The target is a VOC family protein from Chloroflexota.

Target sequence: MKIEHTAINVPNATETVKWYCEHLGMKIVREVGGRDQVFFIADDSGQALIEFYTNPDAPVPDYAAMHPVIFHFAFVAEDIEAERERLIAAGATADGEINNLPNGDQLAFLRDPWGVTIQLAKRTHSMLKG

Starting binder sequence: GKLSSKEIYRKYMGSGNLELRALYVRVRREIAHASKKELKKMLKSLTPEERALAKRAFKLSKSGDLKDSREAQYLSFDLAYRMNQRRKRARQ

A model of the two together, with the target as the first chain:
Amino acid sequence: MKIEHTAINVPNATETVKWYCEHLGMKIVREVGGRDQVFFIADDSGQALIEFYTNPDAPVPDYAAMHPVIFHFAFVAEDIEAERERLIAAGATADGEINNLPNGDQLAFLRDPWGVTIQLAKRTHSMLKG
Amino acid sequence: GKLSSKEIYRKYMGSGNLELRALYVRVRREIAHASKKELKKMLKSLTPEERALAKRAFKLSKSGDLKDSREAQYLSFDLAYRMNQRRKRARQ
Repeated sequence: MKIEHTAINVPNATETVKWYCEHLGMKIVREVGGRDQVFFIADDSGQALIEFYTNPDAPVPDYAAMHPVIFHFAFVAEDIEAERERLIAAGATADGEINNLPNGDQLAFLRDPWGVTIQLAKRTHSMLKG
Repeated sequence: GKLSSKEIYRKYMGSGNLELRALYVRVRREIAHASKKELKKMLKSLTPEERALAKRAFKLSKSGDLKDSREAQYLSFDLAYRMNQRRKRARQ
């Protein structure tokens, strides 16, 4: 089995996708559109797909109130301090400080402009293949 | 009349106003995790109308009910909207 995508119901999928593409380098793979504003976006690998929609048949979670460990997306950052500062200038908000782990990994939580938790991760040993 | 918190949320939630967006996310997170003592500290910097919104959003945030969580979002956004408007007036 392979993970094909992760899906998330958000308050404004069109504006959310614009933000992720502009500031996180995501690309639109498919725009289904319609009533629900359905988008599939991918990172640079083309393999990590996120489906965003605004579907009125289900509640939109209170993302801003969620603890970061309930749900988040994690992105690779080469310069975690610079990327954190850049994303804050783009409308994200910090959620705590940069966490420097004993093994040398650096992690930082932020919230996107709709409150969804984003983690920046710089690993001493990448978990990604290829 | 004035717009309800839900109407303010629906009108401005999708806007490109990054300052308002960031303020909303901070306010909602702070209210959702506040103790009563932390809430009292937050209220000191707020107007009476803002305090009413904050107190009600705080109470609803403790419920665990999805309808109450949704109402707390609307109230927190309304609070952020009013704070943002007050900040803009203070800079003019």

Every structure and every effect on binding described here is a computed prediction rather than a measurement.

## Trial 1: Tyr9, Val25 and Ala32

The binder receives p.Tyr9Phe in helix 1, with p.Val25Ile and p.Ala32Gly in helix 2. The starting design has no reliable placement on the target, so the old residues have no assignable partners. With these edits, the binder ends up with worse predicted binding. Its placement remains uncertain, and no single edit can be blamed.

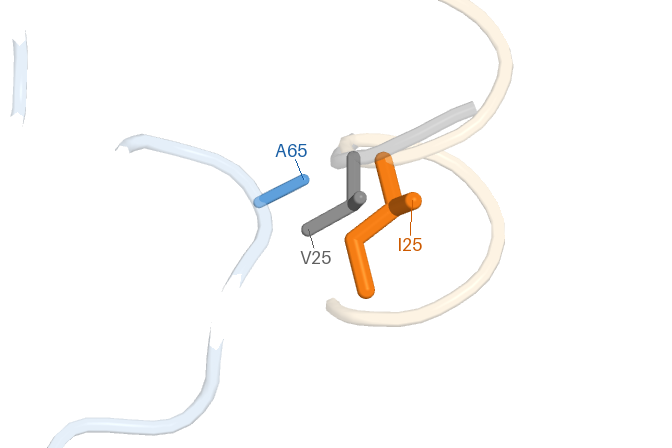
The p.Val25Ile edit near target Ala65, with the old binder laid onto the new pose; old side chains are gray, new ones orange and target residues blue. Dashes in these pictures mark polar contacts in a single prediction; the description keeps to bonds found in a majority of the models.

## Trial 2: Leu18

The edit p.Leu18Pro changes a loop residue with no established contacts. The predicted outcome for binding is a decline. Proline restricts the backbone, but the variant has no dependable pose to show whether that matters.

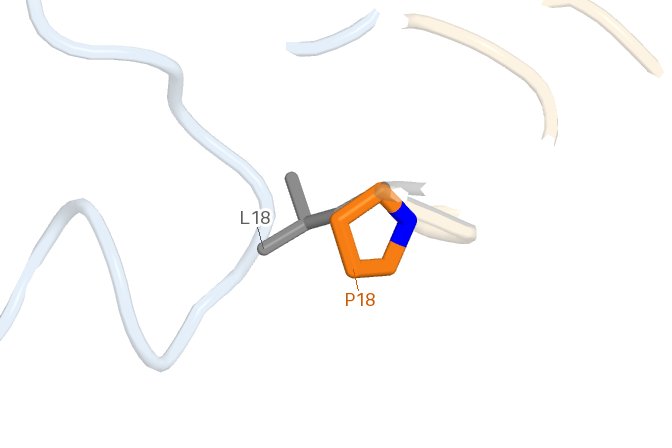
The p.Leu18Pro edit, with the old binder laid onto the new pose and no target residue close enough to draw.

## Trial 3: Arg29

In helix 2, p.Arg29Lys replaces an arginine whose partners are likewise unknown. According to the prediction, the variant binds worse than the running best, still the starting design. Lysine keeps the positive charge, and no trustworthy contacts emerge to explain the difference.

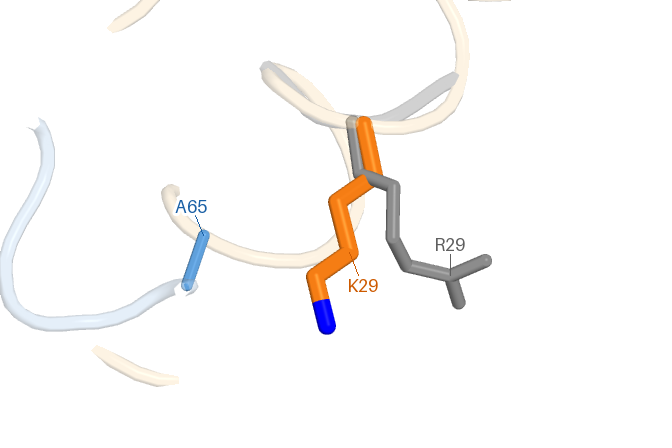
The p.Arg29Lys edit near target Ala65, with the old binder laid onto the new pose.

## Trial 4: Arg21

The edit p.Arg21Tyr puts an aromatic ring in place of another helix 2 arginine without defined partners. The variant is expected to bind less tightly than the running best. It too finds no settled position, leaving the cause open.

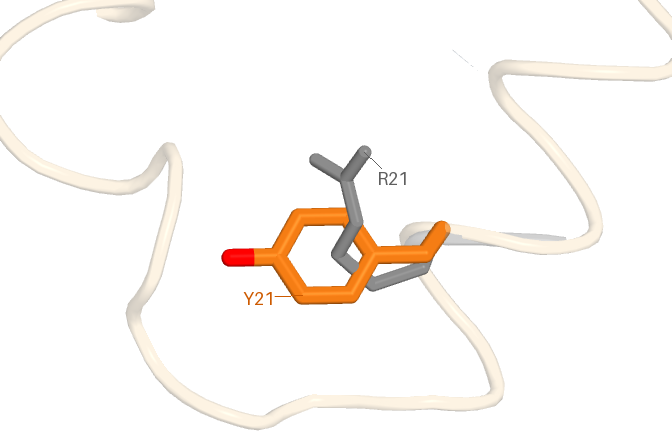
The p.Arg21Tyr edit, with the old binder laid onto the new pose and no target residue within drawing range.

## Trial 5: Arg21

The same arginine, still without known contacts, undergoes p.Arg21Asn. The binder ends up with far better predicted binding, and this variant becomes the running best. It now has a well-defined pose, in which Asn21 rests against target Pro113 and hydrogen-bonds to its backbone. A short amide probably suits this loop because it can reach the main chain while allowing the helix to lie close, which the larger arginine and tyrosine may hinder.

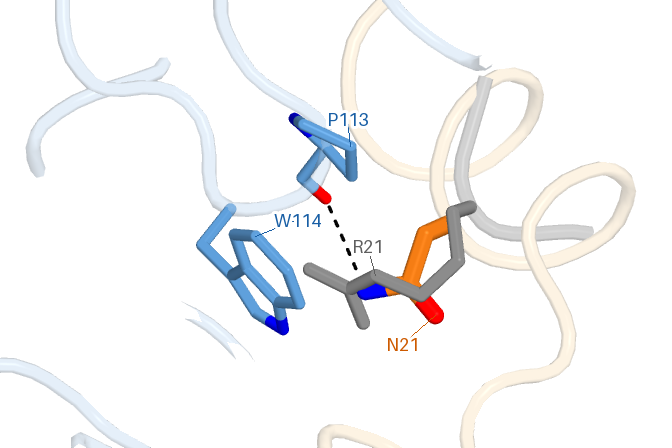
The p.Arg21Asn edit beside target Pro113 and Trp114.

## Trial 6: Met13

The next edit is p.Met13Arg, in helix 1. Met13 lies against target Pro11 and Trp114, and its backbone hydrogen-bonds to Trp114. The predicted outcome for binding is a steep decline.

Arg13 still meets Pro11 and hydrogen-bonds to the Trp114 backbone, but no longer nestles against that residue, which binder Val25 now touches. Binder Asn21 loses its hold on target Pro113, and binder Arg29 leaves target Ala64. A charged side chain seems a poor substitute for methionine on this nonpolar patch, and apparently shifts the neighbouring helix.

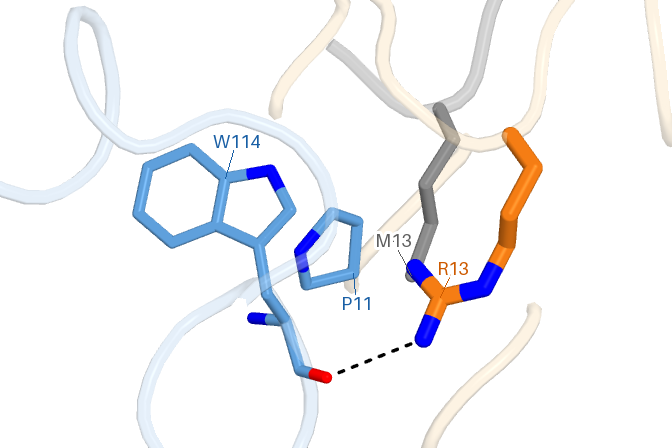
The p.Met13Arg edit beside target Pro11 and Trp114.

## Trial 7: Arg28

The edit p.Arg28Glu reverses a charge in helix 2, where Arg28 forms a salt bridge with target Asp62 and leans on target Ala64. According to the prediction, the variant binds far worse than the running best. The binder can no longer be placed reliably, probably because attraction to Asp62 gives way to repulsion.

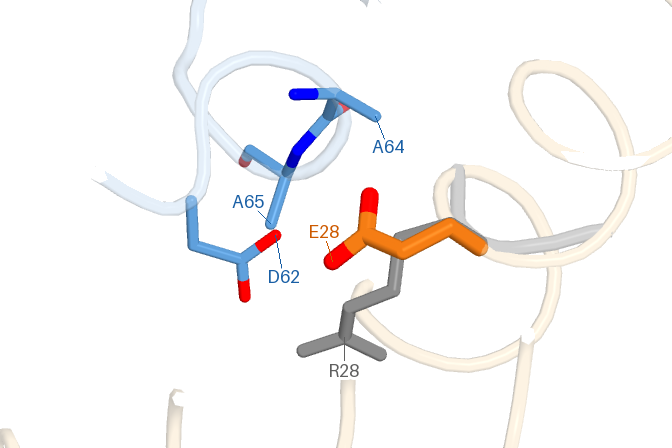
The p.Arg28Glu variant laid onto the earlier pose, near target Asp62, Ala64 and Ala65.

## Trial 8: Asn21, Ala32 and Arg70

This trial combines p.Asn21Met, p.Ala32Trp and, in helix 5, p.Arg70Met. Asn21 holds target Pro113, Ala32 sits against target Ala65, and Arg70 only grazes target Pro59. The variant is expected to bind much less tightly than the running best, and its pose becomes uncertain. Methionine cannot reproduce the amide's hydrogen bond, and tryptophan may crowd Ala65, but these effects cannot be separated.

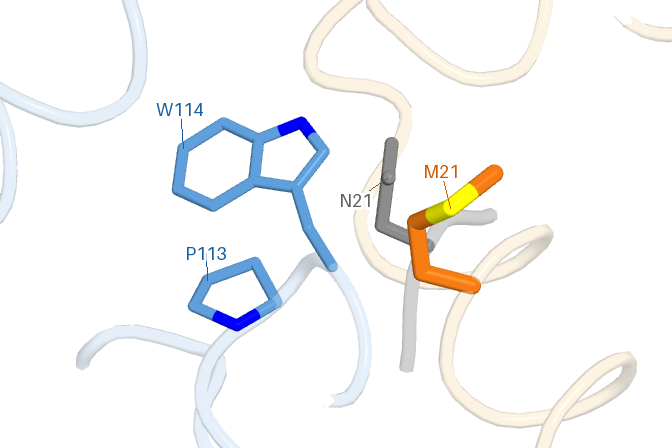
The p.Asn21Met edit with target Pro113 and Trp114.

## Trial 9: Gly14, Asn21 and Leu66

The edits are p.Gly14Ser, p.Asn21Arg and p.Leu66Pro. Gly14, in helix 1, brushes target Asn12 and Glu15; Asn21 bonds to target Pro113; and Leu66, in helix 5, has no lasting target contact. The binder ends up with worse predicted binding.

Ser14 brushes only Asn12, and Pro66 makes no steady contact. Arg21 lies against target Pro113 and Trp114 without the hydrogen bond. Binder Met13 loses its contacts with Trp114, and binder Arg29 parts from target Ala64. Arginine may be displacing the methionine, though the serine could also contribute. A pose survives, so Asn21 is not strictly required for one.

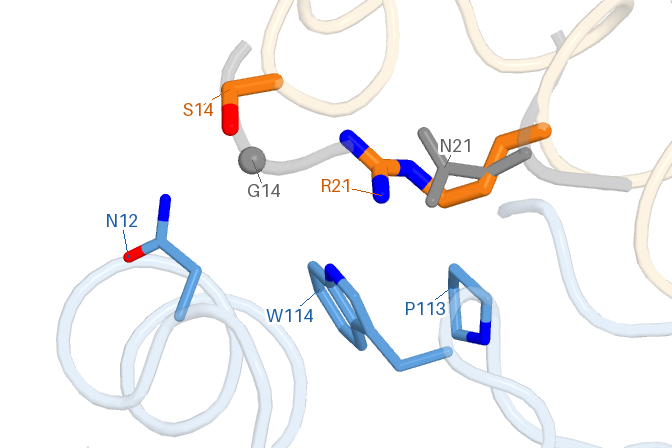
The p.Asn21Arg and p.Gly14Ser edits near target Asn12, Pro113 and Trp114.

## Trial 10: Asn21, Arg28 and Gln73

Here p.Asn21Gln accompanies p.Arg28Met and p.Gln73Leu. Asn21 engages target Pro113, while Arg28 pairs with target Asp62, against which Gln73 of helix 5 also rests. The predicted outcome for binding is a large decline, with no dependable pose remaining. The acidic Asp62 plausibly suffers from having its polar neighbours turned nonpolar, although the longer amide at binder position 21 may share the blame.

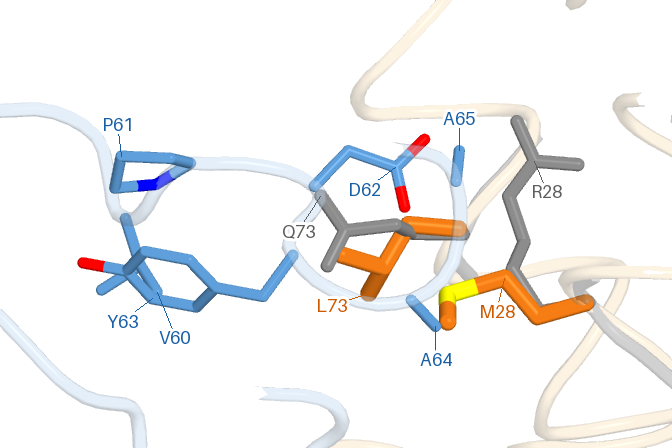
The variant carrying p.Arg28Met and p.Gln73Leu laid onto the earlier pose, beside target Val60 through Ala65.

## Trial 11: Ala22, Val25 and Arg28

Helix 2 receives p.Ala22Leu, p.Val25Phe and p.Arg28Gln. Ala22 skims target Gly91 and Thr93, Val25 fits against target Thr93, Arg111 and Gly115, and Arg28 makes the salt bridge to target Asp62. According to the prediction, the variant binds far worse than the running best. Its placement is unreliable. Added bulk could push the helix away, and neutral glutamine cannot form a salt bridge; either might account for the result.

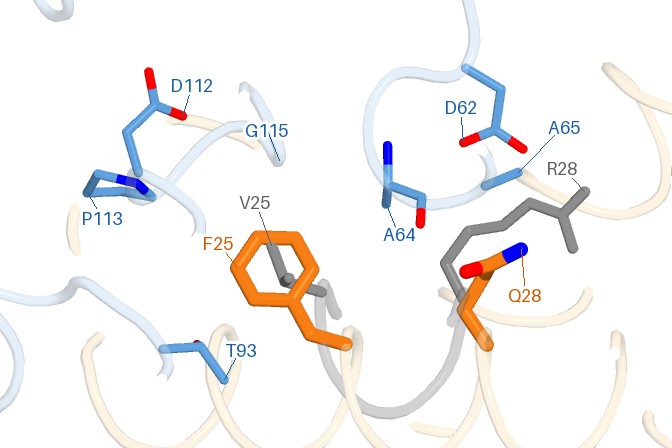
The p.Val25Phe and p.Arg28Gln edits, with target residues including Asp62, Ala64, Thr93 and Gly115.

## Trial 12: Ala22

The edit p.Ala22Pro alters the helix 2 alanine that lightly contacts target Gly91 and Thr93. The variant is expected to bind more tightly, and becomes the running best.

Pro22 settles against Gly91. Binder Gly14 gains a backbone hydrogen bond to target Trp114 and binder Arg28 reaches target Ala65, while binder Leu18 leaves target Pro113. Proline often disrupts helices but is tolerated near their beginnings, as here. Its compact ring probably fills the space over the glycine and may also stiffen the binder's backbone.

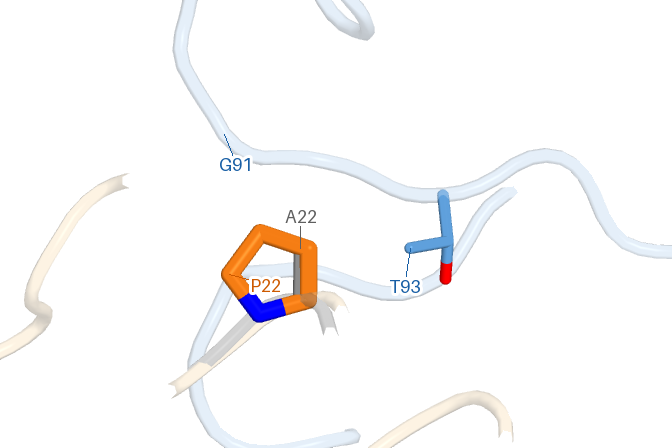
The p.Ala22Pro edit beside target Gly91 and Thr93.

## Trial 13: Ala32

With p.Ala32Glu, an acid replaces the helix 2 alanine that sits against target Ala65. The binder ends up with far worse predicted binding, and loses its defined pose. This close nonpolar contact likely has little room for glutamate, whose charge may also be unwelcome near target Asp62.

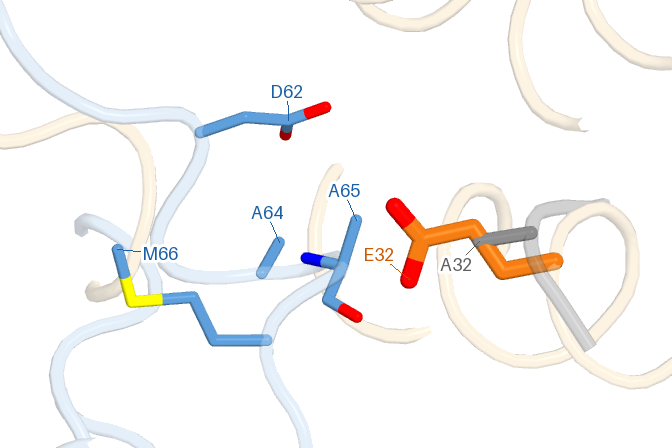
The p.Ala32Glu variant laid onto the earlier pose, near target Asp62, Ala64, Ala65 and Met66.

## Trial 14: Ala52, Leu66 and Arg70

The binder receives p.Ala52Arg in helix 4, with p.Leu66Pro and p.Arg70Gln in helix 5. Ala52 and Leu66 make no persistent target contact, and Arg70 grazes target Pro59. The predicted outcome for binding is an improvement, and all three edits enter the running best.

Arg52 and Pro66 also lack steady partners, Gln70 still just grazes Pro59, and binder Arg28 gives up target Ala65. The contacts do not explain the gain, and no edit can be credited individually.

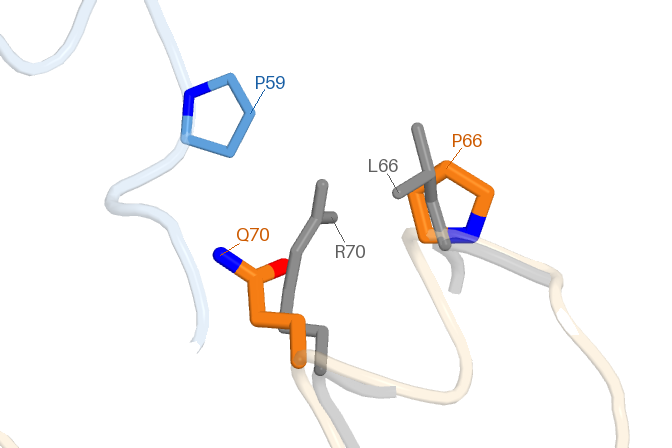
The p.Arg70Gln and p.Leu66Pro edits, with target Pro59.

## Trial 15: Gln73

The edit p.Gln73Tyr replaces the helix 5 glutamine resting on target Asp62. According to the prediction, the variant binds far worse than the running best. No reliable pose remains. A flexible amide seems to suit this acidic site better than a rigid ring, which may crowd the nearby salt bridge.

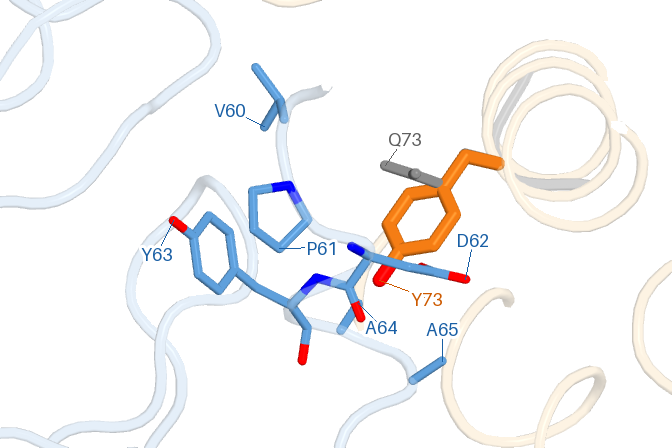
The p.Gln73Tyr variant laid onto the earlier pose, beside target Val60 through Ala65.

## Trial 16: Pro22

The edit p.Pro22Ser removes the ring that lies against target Gly91. The variant is expected to bind much less tightly than the running best.

Ser22 only skims target Gly91 and Thr93, as alanine did. Binder Gly14 loses its hydrogen bond to target Trp114, and binder Leu18 shifts from target Ala90 to target Trp19 and Pro113. This partly reverses the changes that came with proline, supporting the inference that its ring helps seat the binder.

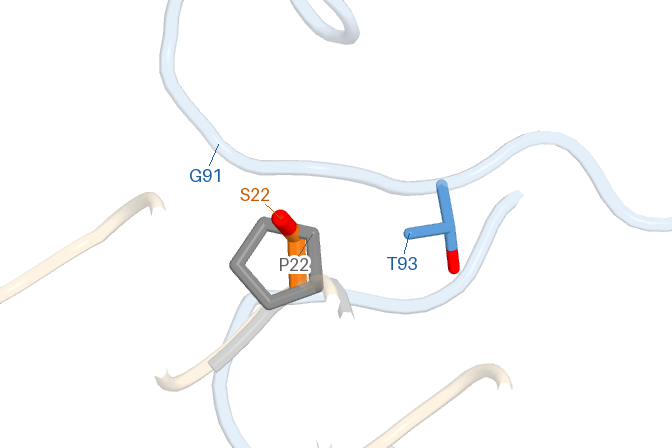
The p.Pro22Ser edit beside target Gly91 and Thr93.

## The resulting design

The overall best is the design from trial 14, carrying p.Arg21Asn, p.Ala22Pro, p.Ala52Arg, p.Leu66Pro and p.Arg70Gln. It has a confidently modelled interface and is predicted to bind far better than the start.

Final binder sequence: GKLSSKEIYRKYMGSGNLELNPLYVRVRREIAHASKKELKKMLKSLTPEERRLAKRAFKLSKSGDPKDSQEAQYLSFDLAYRMNQRRKRARQ

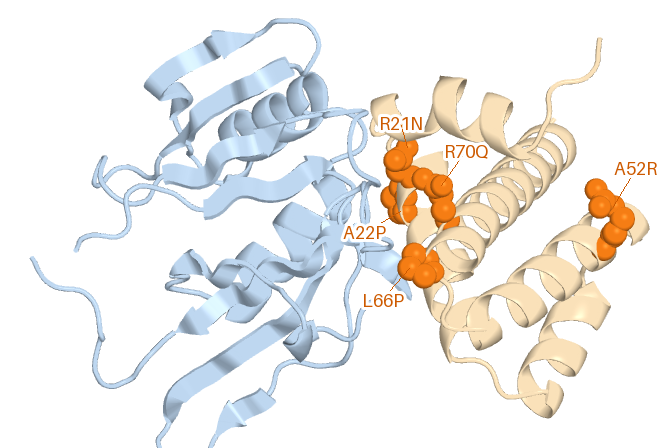
The whole final complex, with the target pale blue, the binder pale orange and side chains that differ from the start as orange spheres.

## What the target wants

The predictions favor a binder whose helix 2 lies close against the target's loops. Asn21 supplies a short amide for the target's Pro113 backbone, and Pro22 a compact ring over target Gly91. Alongside them, nonpolar Met13 covers target Pro11 and Trp114, the Gly14 backbone bonds to target Asn12 and Trp114, and Leu18 meets target Ala90.

Further along, the favored design keeps side chains small where the surfaces meet: Val25 against target Arg111 and Gly115, and Ala32 against target Ala65, whose backbone bonds to binder His33. The target's acids take positive or polar partners. Its Asp62 has a salt bridge from Arg28, a hydrogen bond from Ser69 and contact with Gln73. Its Asp95 pairs with Arg29, which also bonds to the target's Ala94 backbone, despite lying near the like charge of target Arg111. Of these binder residues, Leu18, Arg29, His33 and Ser69 are untested in the settled pose, and Gly14 and Val25 are changed only in combinations.

The predictions disfavor arginine at binder position 13, acids at 28 and 32, serine at 22, and large side chains such as tyrosine at 21 and 73.